The target is the Nudix hydrolase domain of ADP-ribose pyrophosphatase from Escherichia coli.

Target sequence: ERGHAAVLLPFDPVRDEVVLIEQIRIAAYDTSETPWLLEMVAGMIEEGESVEDVARREAIEEAGLIVKRTKPVLSFLASPGGTSERSSIMVGEVDATTASGIHGLADENEDIRVHVVSREQAYQWVEEGKIDNAASVIA

Starting binder: GEERRMLQEELEFAEAALIAIDLFLAHNKRMKAMTGDKEEYGRMVSILQEARAETRGEKAELRRLLS

Predicted structure:
């Protein structure tokens, strides 16, 4: 196993909201027709970290969110040969009112924004294919 | 009661899980189309489609218990 990505969807069960982040990248800007690129909180797991450790760290760094508890969704290896990347997807309980709108104050060519949306709105965007366009640029 | 509230929370988390799976699935489908790398991204799409089906089943069972 060569690498392990942690992916977190922050979810507020009291407000029924999810938190997504948006990055605008120079290369994607020239080729993208969508006004924004939506992605989940994510990061690579480093030596000495658990999947939950990374999810908590990245949630703070990317969205200013404190994860109260996590619920695992899926963990898998991309290749059956045993040396490929593992991905772990989680839902994390947060207070969405604490989401911070700007992170990474270094002046880079990217702009990072935090979006709090209702779970129903997020569902509609996925079903309507609007997220597909945004998700296609996140990689 | 308490049991019903716990089941409703589980249902809400299952619904949030489907959003996460669908976002990750959309990403991998696009990468498969863009790169032509059917082995890595096609395998991820298959795994995620199976997870989605399993989670939809869990959601349906939770709805049945709450009905």
């Amino acid at each position: 196993e060569r690498g392990h990505a942690a992916v977190l969807l922050p979810f507020d069960p009291v407000r029924d909201e999810v938190v997504l982040i948006e990055q605008i990248r120079i290369a994607a800007y020239d080729t993208s027709e969508t006004p924004w690129l939506l992605e989940m909180v994510a990061g690579m797991i480093e030596e000495g970290e658990s999947v939950e450790d990374v999810a908590r760290r990245e949630a703070i760094e990317e969205a200013g969110l404190i994860v109260k508890r996590t619920k695992p969704v899926l963990s898998f290896l991309a290749s059956p040969g045993g040396t490929s990347e593992r991905s772990s997807i989680m839902v994390g309980e947060v207070d969405a009112t604490t989401a911070s709108g700007i992170h990474g104050l270094a002046d880079e060519n990217e702009d990072i924004r935090v979006h709090v949306v209702s779970r129903e709105q997020a569902y509609q965007w996925v079903e309507e294919g609007k997220i597909d366009n945004a998700a296609s640029v996140i990689a | 009661g308490e049991e019903r509230r716990m089941l409703q929370e589980e249902l809400e988390f299952a619904e949030a899980a489907l959003i996460a799976i669908d976002l990750f699935l959309a990403h991998n489908k696009r990468m498969k189309a863009m790169t032509g790398d059917k082995e890595e991204y096609g395998r991820m799409v298959s795994i995620l489609q199976e997870a989605r089906a399993e989670t939809r089943g869990e959601k349906a069972e939770l709805r049945r218990l709450l009905s």

Every structure and outcome we discuss is computed, and none is measured at the bench.

## Trial 1: I19→E and I47→V

Here we examine I19→E with I47→V. In the parent, our starting binder, I19 nestles among the target's L9, R119, A122 and Y123, while I47, on the second helix, touches target F76. Predicted binding is diminished, so the parent stays.

V47 still reaches target F76 and adds L74. E19 hydrogen-bonds to the backbone of target Y123 but lets go of L9 and A122, and the binder shifts. Putting a charge in that greasy spot is the likelier cost, though the pair cannot be separated.

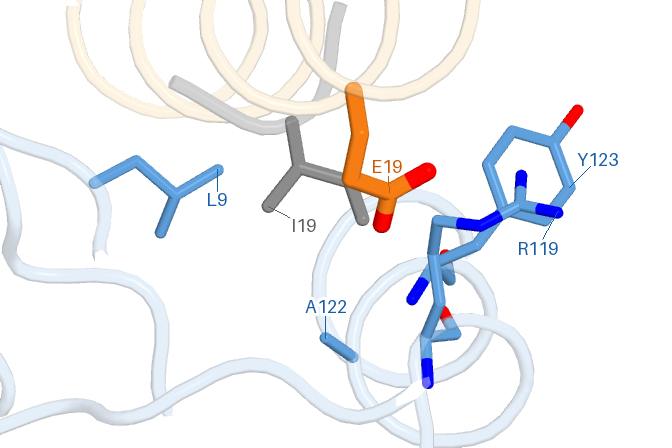
I19→E, with the old side chain in gray, the new one in orange, and target L9, R119, A122 and Y123 in blue. Dashes in these pictures mark polar contacts in a single prediction; the discussion ignores those that don't recur across predictions.

## Trial 2: E12→Y and M34→T

Both positions lie on the binder's first helix, where E12 touches target F11 and M34 has no lasting partner. The E12→Y, M34→T variant is a keeper: it is predicted to bind slightly better and becomes the parent.

Y12 covers target P13 as well as F11, while T34 still makes no consistent contact. An aromatic ring plausibly suits that nonpolar patch better than a carboxylate, although a new salt bridge from binder E10 to target K71 may also help.

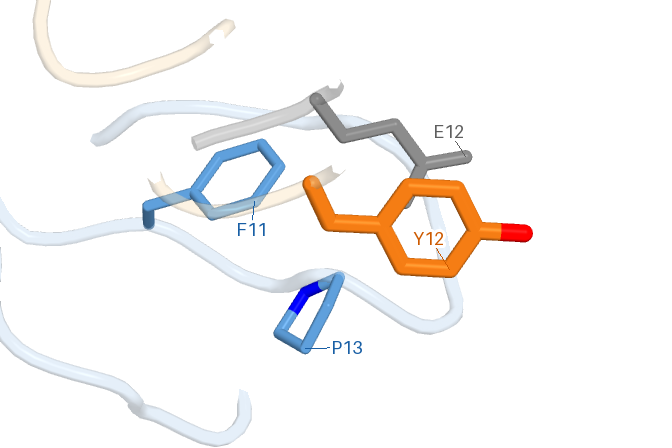
E12→Y beside target F11 and P13.

## Trial 3: Y12→M and F24→E

The binder's Y12 lies over target F11 and P13, and its F24 sits against target V7, M40, F76 and I89. Predicted affinity after Y12→M and F24→E: improved. We carry both forward.

M12 keeps the tyrosine's partners and adds target D16, while E24 retains only I89. Giving up so much hydrophobic contact would usually hurt, and the contacts do not explain the gain. The binder does move, so perhaps it seats better without the bulky ring at position 24.

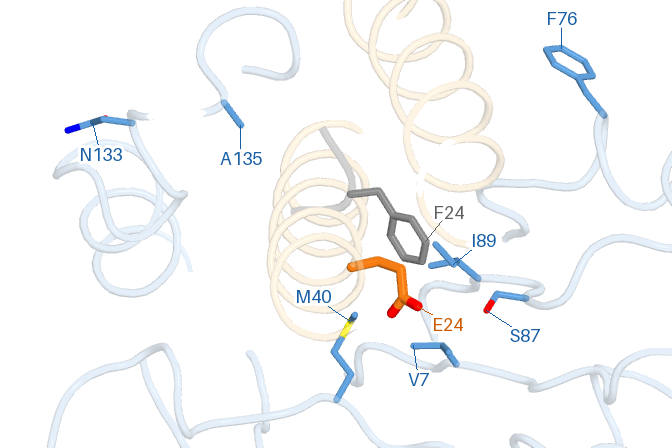
F24→E amid target residues including V7, M40, F76, S87 and I89.

## Trial 4: E15→Q and E54→Y

Now consider E15→Q with E54→Y. The parent's E15 forms a salt bridge with target R119, and its E54 has no regular contact with the target. Modelled binding is essentially unaffected, and we keep the parent.

Q15 hydrogen-bonds to the same arginine, and Y54 finds no partner. A neutral amide seems able to stand in for the charge here.

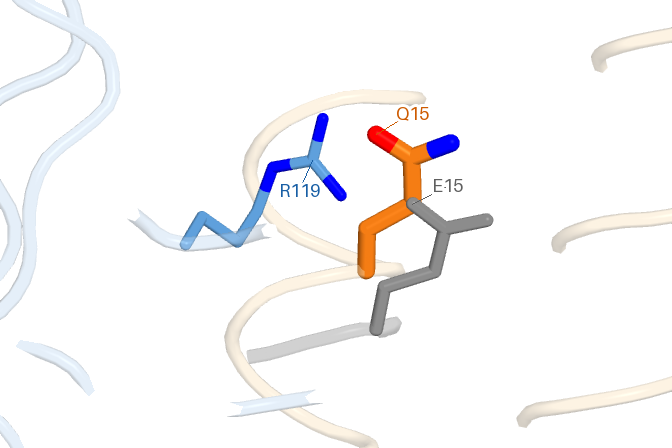
E15→Q next to target R119.

## Trial 5: E15→Q and R52→A

We again replace the glutamate that pairs with target R119, this time alongside binder R52, which is unengaged in this parent. The E15→Q, R52→A variant brings no real gain or loss in predicted binding, so neither substitution is kept.

Q15 once more hydrogen-bonds to target R119, and A52 stays out of the interface. That strengthens the inference that a polar contact at position 15 is enough.

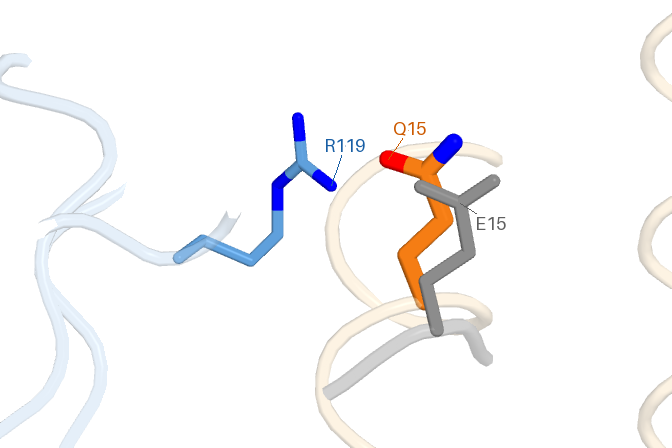
E15→Q and the target's R119.

## Trial 6: A16→F and E24→L

The binder's small A16 faces target F11 and V91, while its E24 touches target I89. Computed affinity after A16→F and E24→L: reduced. The parent stands.

F16 keeps target F11 but trades V91 for V18 and R119, L24 adds target M40, and the binder changes position. The phenyl ring may be too bulky for its slot, or position 24 may prefer glutamate to a hydrophobic residue. This trial cannot tell us which.

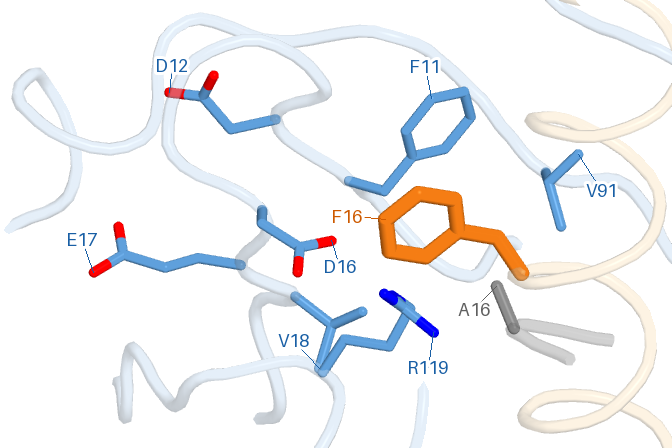
A16→F with nearby target residues, including F11, V18, V91 and R119.

## Trial 7: M12→K and A20→K

Here we look at M12→K with A20→K. In the parent, M12 meets target F11, P13 and D16, and A20 rests against target L9. Predicted binding is greatly diminished, and both substitutions are discarded.

K12 stays on target F11 and P13, adding a hydrogen bond to the latter's backbone. K20 pushes in among target V7, M40 and I89, the binder is displaced, and its I19 loses target L9. Forcing a long, charged side chain into hydrophobic surroundings is probably the larger problem.

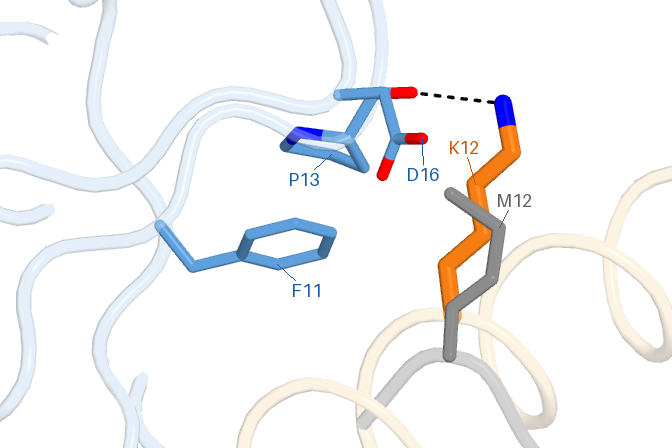
M12→K near target F11, P13 and D16.

## Trial 8: M12→T, A16→L and D22→S

Along the binder's first helix, M12 contacts target F11, P13 and D16; A16 contacts target F11 and V91; and D22 contacts target V126. The variant with M12→T, A16→L and D22→S is one to keep, with better predicted binding. It becomes the parent.

L16 holds the alanine's partners and extends to target L9 and R119. T12 touches target F11 and R119, and S22 stays by V126. As the binder resettles, its E15 and L18 meet target Y123. Leucine may fill room that alanine leaves empty and rigid phenylalanine fits poorly, but the credit belongs to the substitutions as a group.

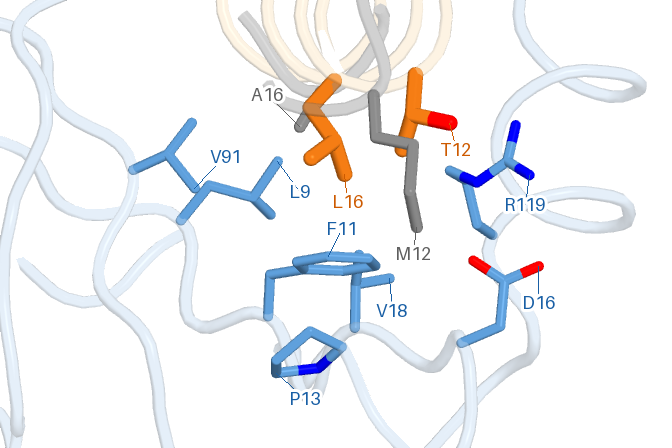
A16→L and M12→T among target residues including L9, F11, V91 and R119.

## Trial 9: Y41→K and A51→W

On the binder's second helix, Y41 only grazes target E85, and A51 sits against target L74. Expected affinity after Y41→K and A51→W: reduced. We stay with the parent.

K41 has no stable partner, and W51, for all its size, still reaches only target L74. Binder E24 loses a hydrogen bond to target S87, and binder R52 loses a salt bridge to target D132. The tryptophan may be disturbing the wider fit, though removing the tyrosine could matter too.

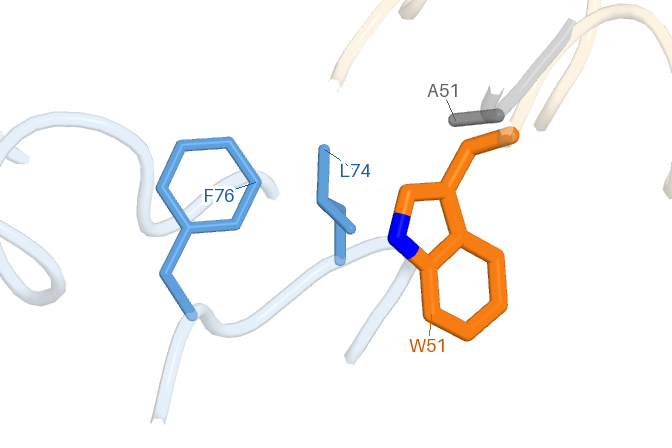
A51→W beside target L74 and F76.

## Trial 10: T34→R and K59→I

Next we examine T34→R with K59→I. The parent's T34 makes no sustained contact, while its K59 lies along target Y123 and hydrogen-bonds to it. Predicted binding is about the same, so the parent remains.

R34 just brushes target A27, and I59 stays against Y123 without the hydrogen bond. That bond may be dispensable, or new polar contacts from binder E24 and H27 to target R2 may compensate.

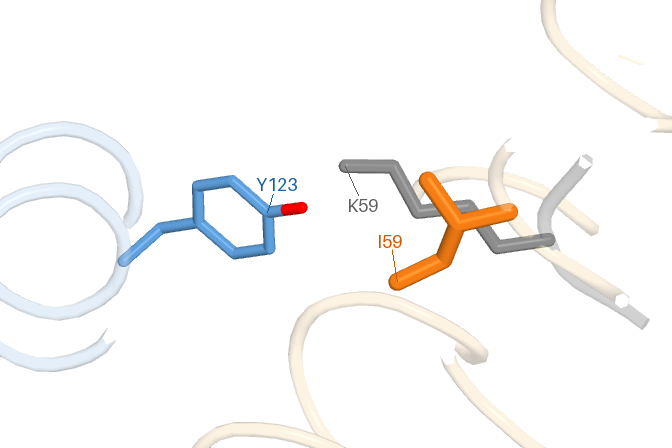
K59→I next to target Y123.

## Trial 11: E15→M and L48→V

Binder E15 pairs with target R119 and touches Y123, while binder L48 leans on target F76. The E15→M, L48→V variant is one to drop: it is predicted to bind far worse.

M15 lies against target R119 and Y123 but forms no salt bridge. V48 leaves target F76 and merely skims A135, and the binder slips, losing hydrophobic contacts at its own F13, I19 and A20. Since glutamine is tolerated at 15 in an earlier parent, the trouble may be losing the polar link altogether, compounded by the shorter side chain at 48.

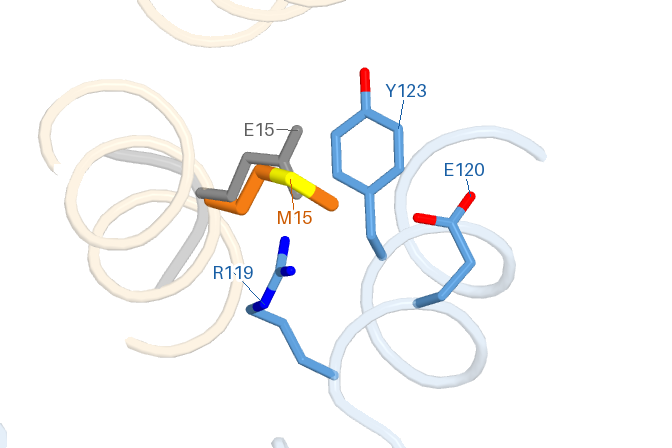
E15→M with target R119, E120 and Y123.

## Trial 12: I21→L and L48→S

The binder's I21 and L48 rest on one target strand, at V73 and F76 respectively. Modelled affinity after I21→L and L48→S: slightly reduced. Neither is carried forward.

L21 keeps target V73 and adds L74, while S48 hardly reaches F76. The added contact may partly offset the weakened one. So mild a penalty also suggests that losing L48 is not the whole explanation for the previous trial.

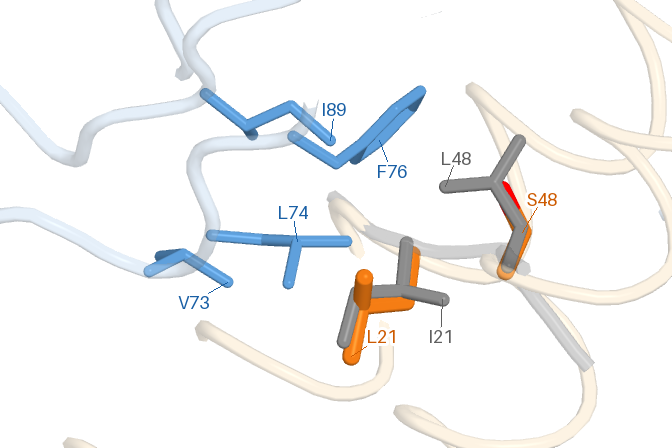
I21→L and L48→S near target V73, L74, F76 and I89.

## Trial 13: F13→L and R52→Y

Here we take F13→L with R52→Y. The parent's F13 spans target K71, V73 and V91, and its R52 forms a salt bridge with target D132. Computed binding is practically unaffected, and the parent is retained.

L13 keeps only target V91, and Y52 exchanges the salt bridge for contact with target V126. Apparently a smaller hydrophobic residue can serve at 13, unless the tyrosine is masking a loss.

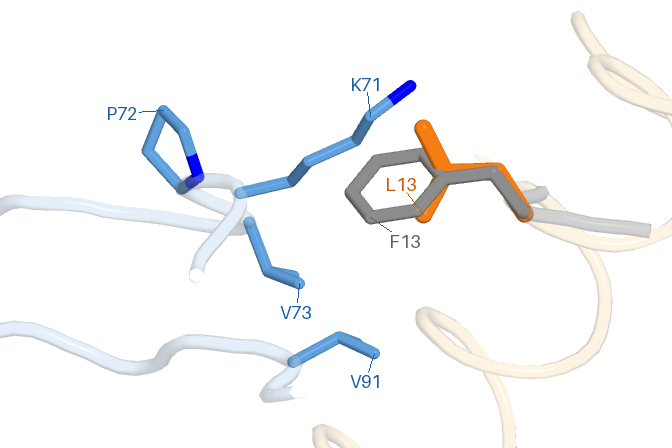
F13→L beside target K71, P72, V73 and V91.

## Trial 14: F13→D and A17→I

We return to binder F13, against target K71, V73 and V91, and include binder A17, which also touches V73. The F13→D, A17→I variant probably binds worse according to the prediction, so we set it aside.

D13 forms a salt bridge with target K71 but abandons both valines, while I17 touches only V73, as the alanine does. Binder I21 also loses that valine. If the decline is real, an ion pair may be poor payment for nonpolar contact, or I17 may crowd its neighbor.

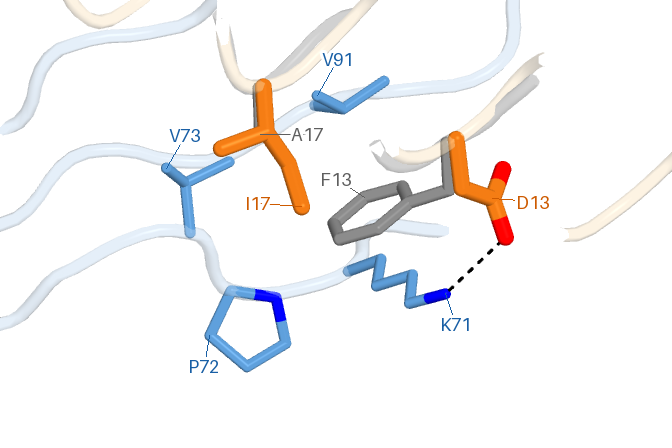
F13→D and A17→I with target K71, P72, V73 and V91.

## Trial 15: A20→Y and K59→L

In this parent, A20 tucks against target L9 and M40, and K59 hydrogen-bonds to target Y123. Predicted affinity after A20→Y and K59→L: reduced. The parent is kept.

Y20 adds target V7 and I89, with a hydrogen bond to the V7 backbone, and L59 still touches Y123. Yet binder A17 and I21 lose target V73, and binder I19 loses target L9. The large ring likely props the helix away from the surface. Isoleucine's apparent tolerance at 59 also points toward position 20.

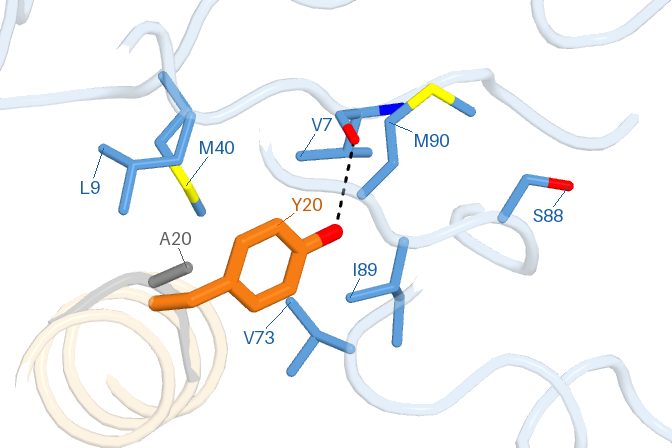
A20→Y among target residues including V7, L9, M40, V73 and I89.

## What the predictions favor

The best design overall comes from trial 8 and is predicted to bind far better than the start, with a confidently modelled interface. Relative to the start, it carries E12→T, A16→L, D22→S, F24→E and M34→T.

Its sequence: GEERRMLQEELTFAELALIAISLELAHNKRMKATTGDKEEYGRMVSILQEARAETRGEKAELRRLLS

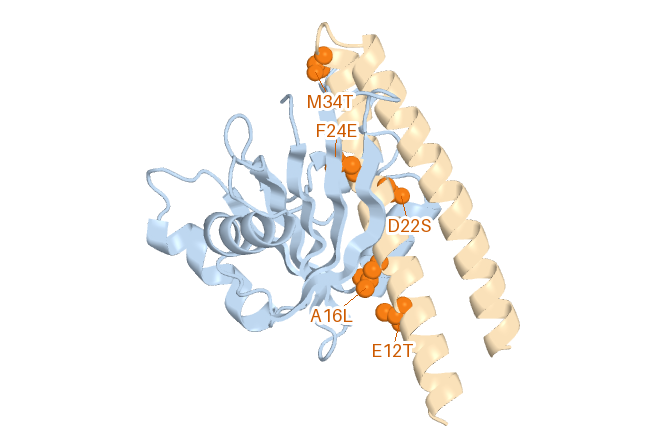
The whole final complex, with the target in pale blue, the binder in pale orange and the side chains that differ from the start as orange spheres.

So what does this target want? Our substitutions always come in groups, so these preferences are inferences. The predictions favor a hydrophobic face on the binder's first helix: F13 or perhaps leucine by target V91, L16 over target L9 and F11, I19 between target L9 and Y123, I21 on target V73, and L23 by target M40. Binder position 20 does best as a small alanine. On the second helix, M44, I47 and L48 gather around target F76, with a compact A51 against target L74.

Around that core, the predictions favor polar partners: glutamate or glutamine at binder position 15 for target R119, and glutamate at 24, which hydrogen-bonds to target S87. Binder position 12 accepts varied uncharged side chains, and 34, 52, 54 and 59 appear forgiving.

They argue against charge at binder positions 19 and 20, and probably 13, against large aromatic rings at 16, 20 and 51, and against removing the polar link at 15 while shortening 48. A larger side chain seems worthwhile only when the rest of the hydrophobic face can stay seated.